Mutating an antibody Fv against a Bet v I/Major latex protein domain

The target was a Bet v I/Major latex protein domain-containing protein from Crotonoideae, or possibly one domain of it: MELAGNLEADVELKSSANEFFKVFTIQRYLIPIASPDKVQHIFWETAGSVKLFTWKYTIDGKQEIFKEKTEIDEPNNAVTLTGVEGDPLEQYKSYKGTFTAIPKNSGALVKINLEYEKFKPSDAPPTKYLNFLISLVKDVDAYLVKR

The starting binder was an antibody Fv: VH: QVQLPESGPRLVKPSETLSLTCSVSGESIRKSPSLWTWIRQHPGKGLEWIGNINTNRSTDYSPSLKTRLTISIDTSKNQFYLRLNSATAADTAVYYCARARGLGSLDDGGPYAMDVWGQGTTVTVSS VL: DIVMTQSPLSLPVTPGEPASISCRSSQSVMNGNDVDLLDWYLQKPGQSPQLLIYLAILRFSGVPDRFSGSGSGTYFTLKISRVEAEDVGVYYCMQGLKNPVTFGQGTKVEIK

Co-folded model of the target and the binder:
Amino acid sequence: MELAGNLEADVELKSSANEFFKVFTIQRYLIPIASPDKVQHIFWETAGSVKLFTWKYTIDGKQEIFKEKTEIDEPNNAVTLTGVEGDPLEQYKSYKGTFTAIPKNSGALVKINLEYEKFKPSDAPPTKYLNFLISLVKDVDAYLVKR
Amino acid sequence: QVQLPESGPRLVKPSETLSLTCSVSGESIRKSPSLWTWIRQHPGKGLEWIGNINTNRSTDYSPSLKTRLTISIDTSKNQFYLRLNSATAADTAVYYCARARGLGSLDDGGPYAMDVWGQGTTVTVSS
Amino acid sequence: DIVMTQSPLSLPVTPGEPASISCRSSQSVMNGNDVDLLDWYLQKPGQSPQLLIYLAILRFSGVPDRFSGSGSGTYFTLKISRVEAEDVGVYYCMQGLKNPVTFGQGTKVEIK
Repeated sequence: MELAGNLEADVELKSSANEFFKVFTIQRYLIPIASPDKVQHIFWETAGSVKLFTWKYTIDGKQEIFKEKTEIDEPNNAVTLTGVEGDPLEQYKSYKGTFTAIPKNSGALVKINLEYEKFKPSDAPPTKYLNFLISLVKDVDAYLVKR
Repeated sequence: QVQLPESGPRLVKPSETLSLTCSVSGESIRKSPSLWTWIRQHPGKGLEWIGNINTNRSTDYSPSLKTRLTISIDTSKNQFYLRLNSATAADTAVYYCARARGLGSLDDGGPYAMDVWGQGTTVTVSS
Repeated sequence: DIVMTQSPLSLPVTPGEPASISCRSSQSVMNGNDVDLLDWYLQKPGQSPQLLIYLAILRFSGVPDRFSGSGSGTYFTLKISRVEAEDVGVYYCMQGLKNPVTFGQGTKVEIK
């Protein structure tokens, strides 16, 4: 029985693919500045030789925590966040998001891919998290346009 | 959890060298993109930055102390050190070590924030 | 050197009331990516300093939301919306843009 799935979304940006990719990879401290109502903190700690990022965010009026291992695919403008622990992993056995920034003639396209594995076939797919990520990407774009 | 206890002599005679050790636990300083930092606080006064060192032994020193100052690192012992030559009574202070954590996700750093501090050690320079 | 000037230097407060501390730098502390390298620290009595606010506006993990930072360039403010007894101590702003790293003189917050 297959419990694995994925959700996808495309978000059109007015800002450049390069600017967006930098925010989601090396300038993550800009995300709480761009979207303070959604993301309050992003910080990392080294656990031995492994760097882990913790996100503290508010979704549907509730504060949640997500700890992830980041993998950067710079040639393809893609960054992948693989869940290690936190609130999404209380609902899903595995949870992984990928953001890919594609240049356009004017602006960019961001592809969001959210891979998951349910605990039970009757569990809902993570649509609430996909919608949150779509909204977050839009907030970051708006911030990059204004600055 | 990362901890940064300071250690060294609490009394130093004038003209001698002030030497302190910061022992880092809970994190490997060899692999960290952090700046390992010394700060001091004179009696009844505010905070003064002394300098820092990264894993590649690149240092940044306060200009007012630079001619007397050496900050060094031993990654095998997970420690970094402060040496201040020719001590005077003006060097009497509480000395703190701190981690200035890189806020970027790559080796090229970005901004830093001092998110972990040691408990501080009082050094008195007096005959 | 970038001189950091805090006001006031002494701030007696009544619990439950707001408090505000200003910090002015002698030159801009904004880096080439439009980020203000301005932090706020609290040193409670008998303790080491602790980080409250970094990059002018971001609360550090575990810092209550009654603390907020604002400002840009050369003028910054730390606000406490409702002071509590545990908020007493000396508050320092700090710029991290240029060597030497410099702190303000400190603002001592104490209960009236």

The site combined helical target residues, including Thr25, Tyr29 and Ile33, with strand residues such as Trp44 and Phe53. At the start, target Tyr29 was surrounded by heavy-chain Leu103 and Pro111 and light-chain Val35 and Leu55, while target Trp44 formed hydrogen bonds with CDR-H3. Numbering is sequential along each chain, not by an antibody scheme.

All structures and effects on binding were computed rather than measured. Each candidate was made from, and compared with, the best design so far, called the reference.

The first candidate combined heavy-chain L103I with light-chain L55F, and predicted affinity decreased. Both leucines, in CDR-H3 and CDR-L2, had rested against target Tyr29. Isoleucine branches closer to the backbone and phenylalanine is bulkier, so either may have disturbed the fit around that ring, but the new complex could not be modelled reliably.

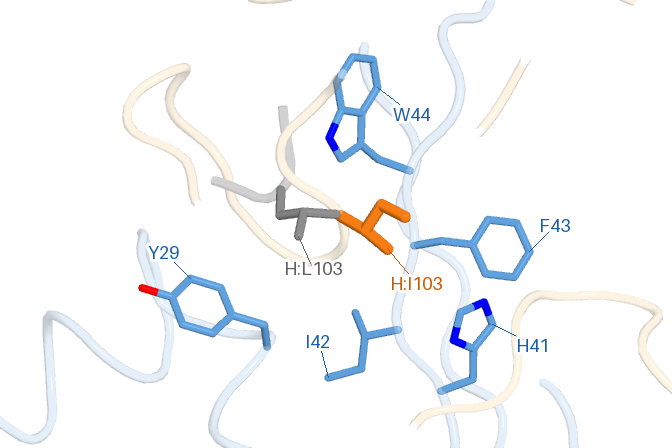
Heavy-chain L103I is shown with the old side chain in gray, the new one in orange, and target Tyr29 and His41 through Trp44 in blue. Throughout, dashed lines are the polar contacts of just the one model drawn; some don't hold up in repeat predictions, and the text doesn't count them.

Heavy-chain P111Y with light-chain L58I was predicted to be strongly deleterious. The CDR-H3 proline had contacted target Tyr29, and the CDR-L2 leucine had lain against target Pro32 and Ile33. The new contacts were uncertain, although a large aromatic ring or a differently branched side chain could have spoiled this nonpolar packing.

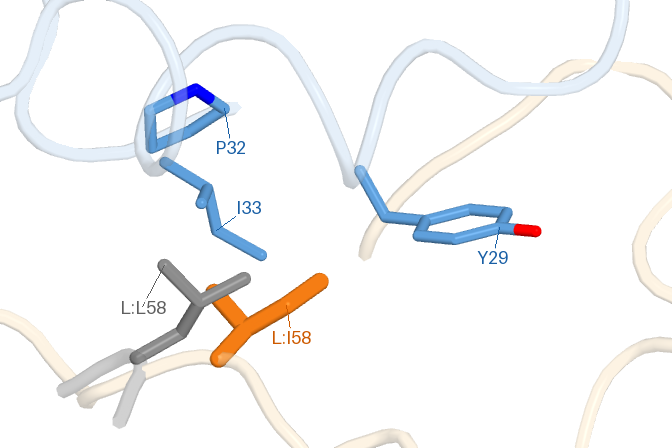
Light-chain L58I is shown beside target Tyr29, Pro32 and Ile33.

With heavy-chain G26R and light-chain Y54E, predicted affinity was much lower. The CDR-H1 glycine had made no consistent contact, and the framework tyrosine had only grazed target Ile42. No dependable binding geometry emerged, and the old contacts did not explain the loss.

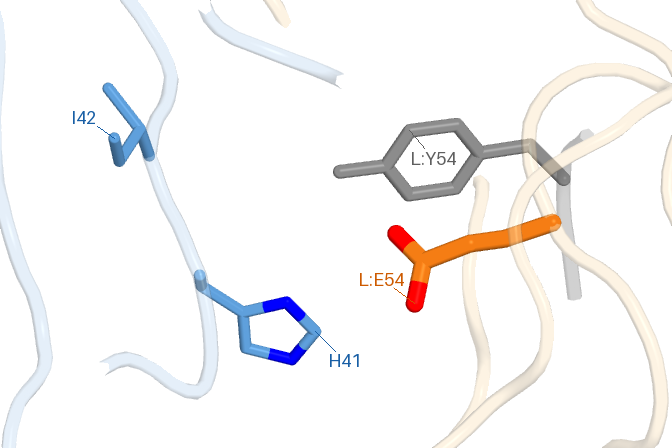
Light-chain Y54E is shown near target His41 and Ile42.

Heavy-chain G104P with light-chain N33D was expected to enhance affinity greatly. In CDR-H3, Gly104 had made a backbone hydrogen bond to target Trp44. Pro104 instead formed main-chain hydrogen bonds with target Arg28 and Tyr29, and nestled against those two residues, Ile42 and Phe53. Nearby, heavy-chain Leu106 gained a backbone hydrogen bond with target Thr25 and packing against Thr25 and Thr70. The CDR-L1 position stayed peripheral, with Asn33 brushing target Gln27 and Arg147, and Asp33 brushing Lys22 and Gln27.

Proline restricts a loop's backbone and offers a nonpolar ring, which plausibly suited this spot between helix and strands. The contacts pointed toward the proline, but neither mutation was tested alone. Both were carried forward in the new reference.

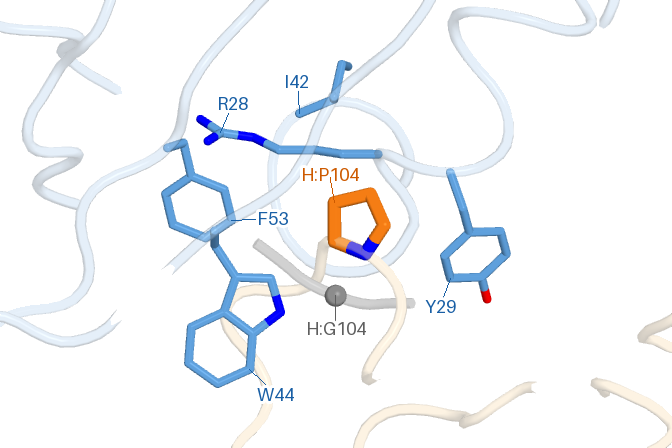
Heavy-chain G104P is shown among target Arg28, Tyr29, Ile42, Trp44 and Phe53, with the old binder laid onto the new pose.

Heavy-chain P33Y/L103I was expected to reduce affinity sharply. Pro33 in CDR-H1 had leaned on target Trp44, and Leu103 on target Tyr29. The candidate could not be placed with confidence. Tyrosine may have been too large beside the tryptophan, though L103I had also appeared in an earlier unfavorable pair.

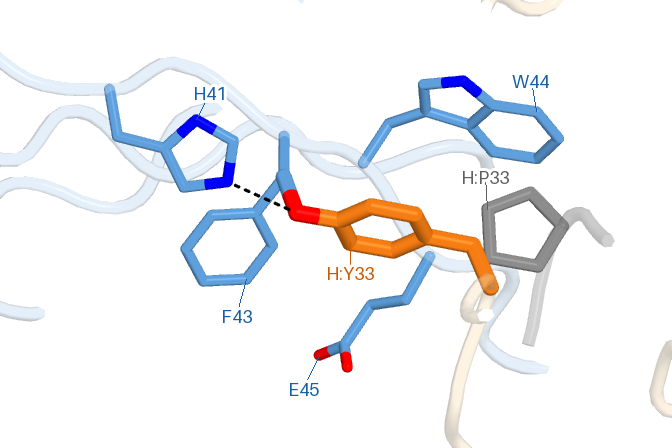
Heavy-chain P33Y is shown with target His41, Phe43, Trp44 and Glu45.

For light-chain L55E/L58M, predicted affinity decreased greatly. These CDR-L2 leucines had covered target Tyr29 and Ile33, respectively. The resulting structure was uncertain, but burying a glutamate costs it favorable contacts with water, and flexible methionine may have fitted the helical surface less well than leucine.

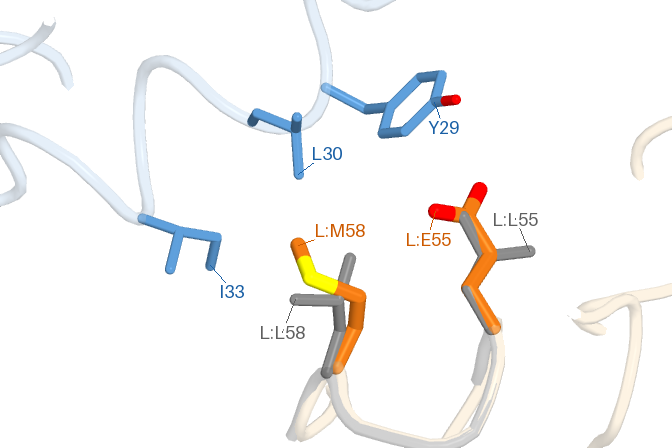
Light-chain L55E/L58M is overlaid on the reference pose beside target Tyr29, Leu30 and Ile33.

The candidate carrying heavy-chain L103D/D108V had far lower predicted affinity. In the reference, Leu103 contacted target Tyr29 and Asp108 formed a salt bridge with target Lys51. The mutations put a charge at a nonpolar contact and removed one from an ion pair. The former seemed a likely mismatch, but no reliable model showed how CDR-H3 responded.

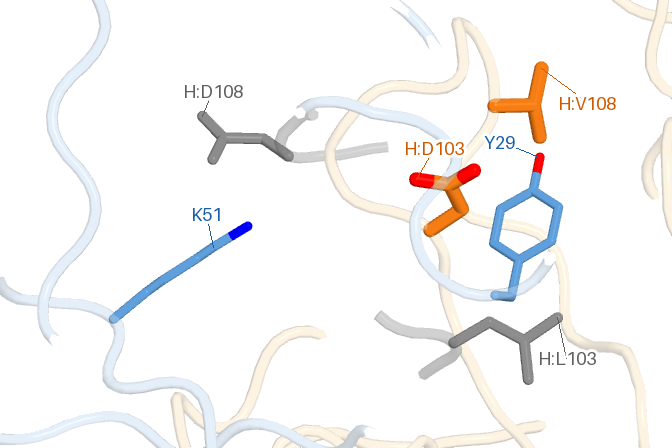
Heavy-chain L103D/D108V is overlaid on the reference pose with target Tyr29 and Lys51.

Heavy-chain G102A/S105T was predicted to be highly deleterious. The Gly102 backbone had hydrogen-bonded to target Trp44. Ser105 had sat against target Ile26, bonded to that residue's backbone, and used its own backbone to bond to target Lys51. Each mutation added just a methyl group, so this stretch of CDR-H3 may have depended on a precise conformation, although its new arrangement was unresolved.

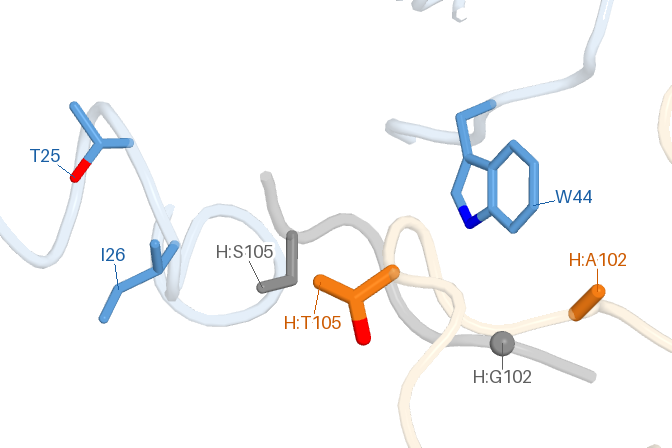
Heavy-chain G102A/S105T is shown with target Thr25, Ile26 and Trp44.

Predicted affinity decreased steeply with heavy-chain L106G/D108V.

Leu106 had reached across target Thr25, Phe53, Thr70 and Ile72 while sharing a backbone hydrogen bond with Thr25, and Asp108 had paired with target Lys51. No trustworthy complex was obtained. Glycine would presumably leave that largely nonpolar patch uncovered and loosen the loop, but its effect could not be separated from that of D108V.

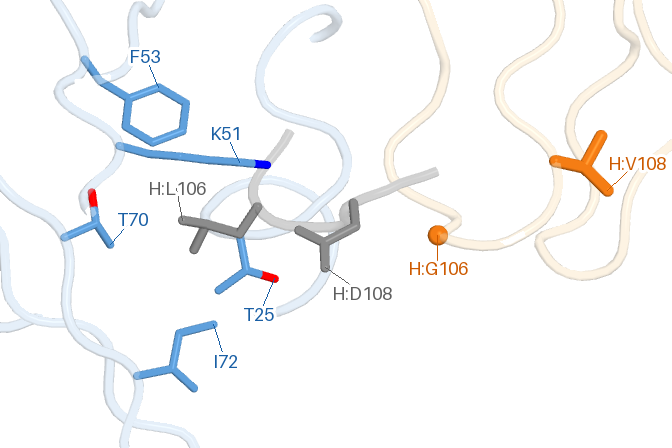
Heavy-chain L106G/D108V is overlaid on the reference pose with target Thr25, Lys51, Phe53, Thr70 and Ile72.

With heavy-chain S32E/P33S, predicted affinity increased greatly. In CDR-H1, Ser32 had lacked a consistent contact, and Glu32 only skimmed target Trp44. Ser33 kept the proline's packing against Trp44 and added a hydrogen bond to its backbone. A small hydroxyl-bearing residue may have suited a strand that offered both an aromatic ring and an accessible main chain, though the gain belonged to the pair.

Elsewhere, light-chain Asp33 settled against target Ile26, and light-chain Leu58 against target Tyr29. Heavy-chain Asp107 lost its packing with target Ile26, and heavy-chain Asp108 lost its salt bridge to target Lys51, suggesting that this ion pair was dispensable. This candidate became the reference.

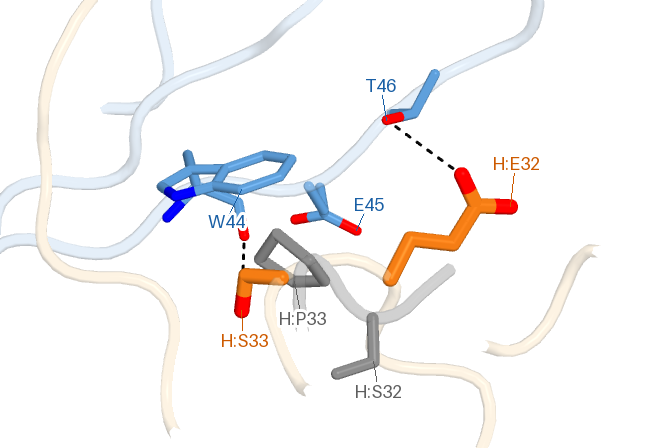
Heavy-chain S32E/P33S is shown beside target Trp44, Glu45 and Thr46.

Heavy-chain P111L with light-chain N99L was expected to reduce affinity substantially. Pro111 by then made only glancing contact with target Tyr29, and Asn99 in CDR-L3 had no regular partner on the target. The candidate's placement was uncertain, and these sparse contacts did not account for the result. The proline may have helped shape CDR-H3, which would also fit the outcome with P111Y.

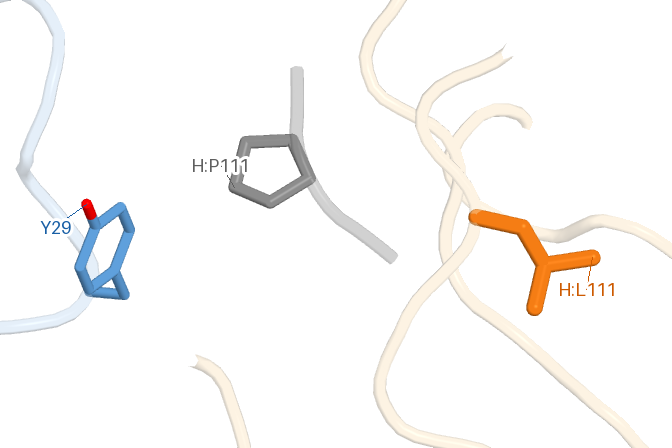
Heavy-chain P111L is overlaid on the reference pose near target Tyr29.

For heavy-chain K31S/G102K, predicted affinity was much lower. Lys31 in CDR-H1 had lain against target Phe43, and the Gly102 backbone had bonded to target Trp44. Serine lacks lysine's long hydrocarbon stem, while lysine lacks glycine's backbone freedom. Either difference might have mattered, but the new contacts could not be assigned.

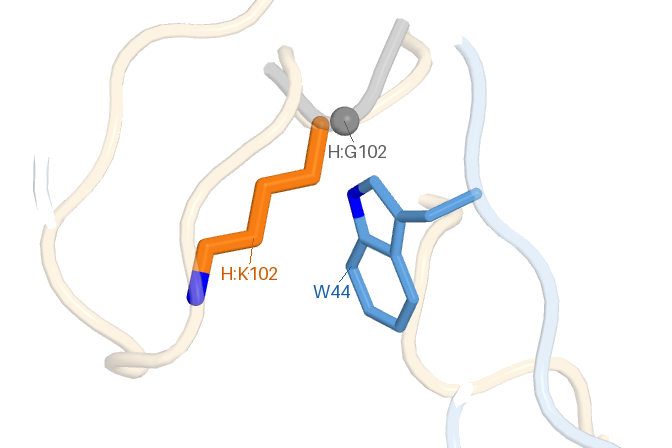
Heavy-chain G102K is shown next to target Trp44.

Heavy-chain G102K/S105A was predicted to be strongly deleterious. Besides replacing the glycine next to target Trp44, it removed the serine hydroxyl that had bonded to the backbone of target Ile26. The model was too uncertain to interpret. Both threonine and alanine had now fared poorly at position 105, but always alongside a mutation of Gly102, so a need for serine remained an inference.

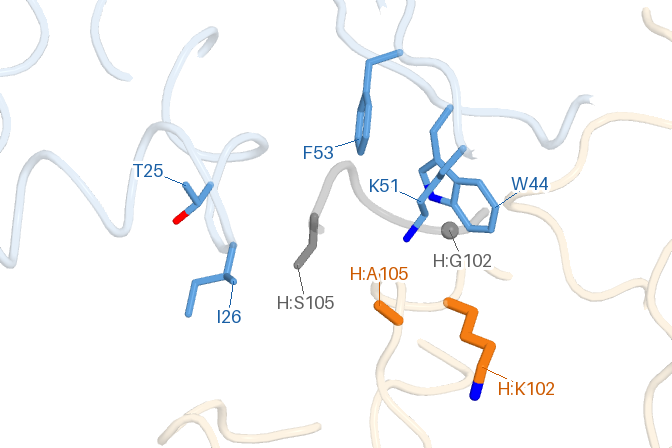
Heavy-chain G102K/S105A is overlaid on the reference pose with target Thr25, Ile26, Trp44, Lys51 and Phe53.

With heavy-chain G102K/L106D, predicted affinity decreased greatly. The binder shifted on the target. Lys102 kept the backbone hydrogen bond to target Trp44 and also rested against it, so a long side chain could be accommodated in this altered pose. Asp106, however, retained none of the leucine's contacts with target Thr25, Phe53, Thr70 and Ile72.

Heavy-chain Leu103 lost its backbone bond to target Trp44, and heavy-chain Pro104 lost its bond and packing with target Arg28 while gaining contact with Trp44. Heavy-chain Lys31 gained a salt bridge to target Glu45, and heavy-chain Arg101 met target Phe43, but these additions evidently did not compensate. A charge facing the nonpolar patch was a plausible cause, although G102K may have contributed.

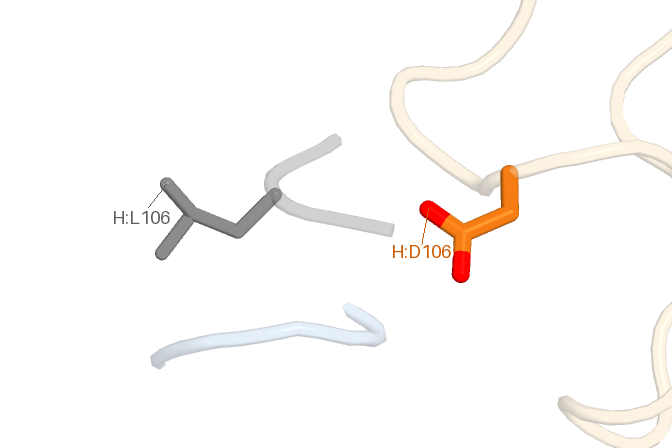
Heavy-chain L106D is shown with the old binder laid onto the new pose and no target residue close enough to draw.

The best design overall carried heavy-chain S32E/P33S/G104P and light-chain N33D. Its interface was modelled with confidence, and its predicted affinity was far higher than at the start.

Its sequence was: VH: QVQLPESGPRLVKPSETLSLTCSVSGESIRKESSLWTWIRQHPGKGLEWIGNINTNRSTDYSPSLKTRLTISIDTSKNQFYLRLNSATAADTAVYYCARARGLPSLDDGGPYAMDVWGQGTTVTVSS VL: DIVMTQSPLSLPVTPGEPASISCRSSQSVMNGDDVDLLDWYLQKPGQSPQLLIYLAILRFSGVPDRFSGSGSGTYFTLKISRVEAEDVGVYYCMQGLKNPVTFGQGTKVEIK

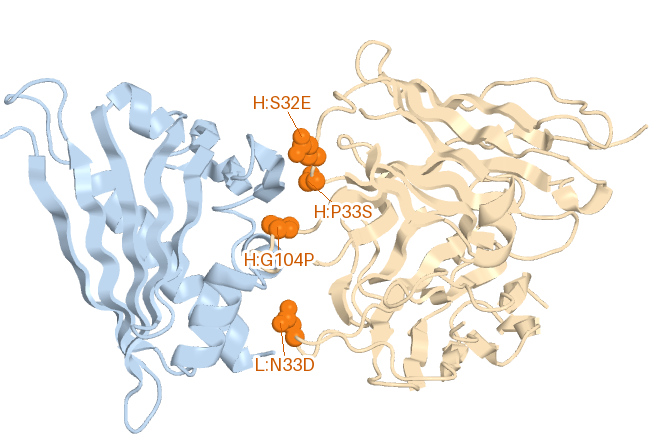
The whole final complex is shown with the target in pale blue, the binder in pale orange, and side chains that differ from the start as orange spheres.

The predictions favored a binder whose CDR-H3 spanned the target's helix and strands, combining backbone hydrogen bonds with nonpolar packing. On the heavy chain, that meant proline at 104 against target Arg28, Tyr29, Ile42 and Phe53, and leucine at 106 over target Thr25, Phe53, Thr70 and Ile72. Small heavy-chain residues supplied hydrogen bonds, Gly102 and Ser33 to target Trp44 and Ser105 to target Ile26, while the long Lys31 side chain reached target Phe43. Around target Tyr29, leucines were preferred at heavy-chain 103 and light-chain 55 and 58.

The predictions disfavored acidic residues in place of the contacting leucines, a bulky ring at heavy-chain 33, and replacement of heavy-chain Gly102 or Pro111. Even conservative swaps within the interface fared poorly. Because every mutation came in a pair, these preferences were inferred from combinations rather than established one position at a time.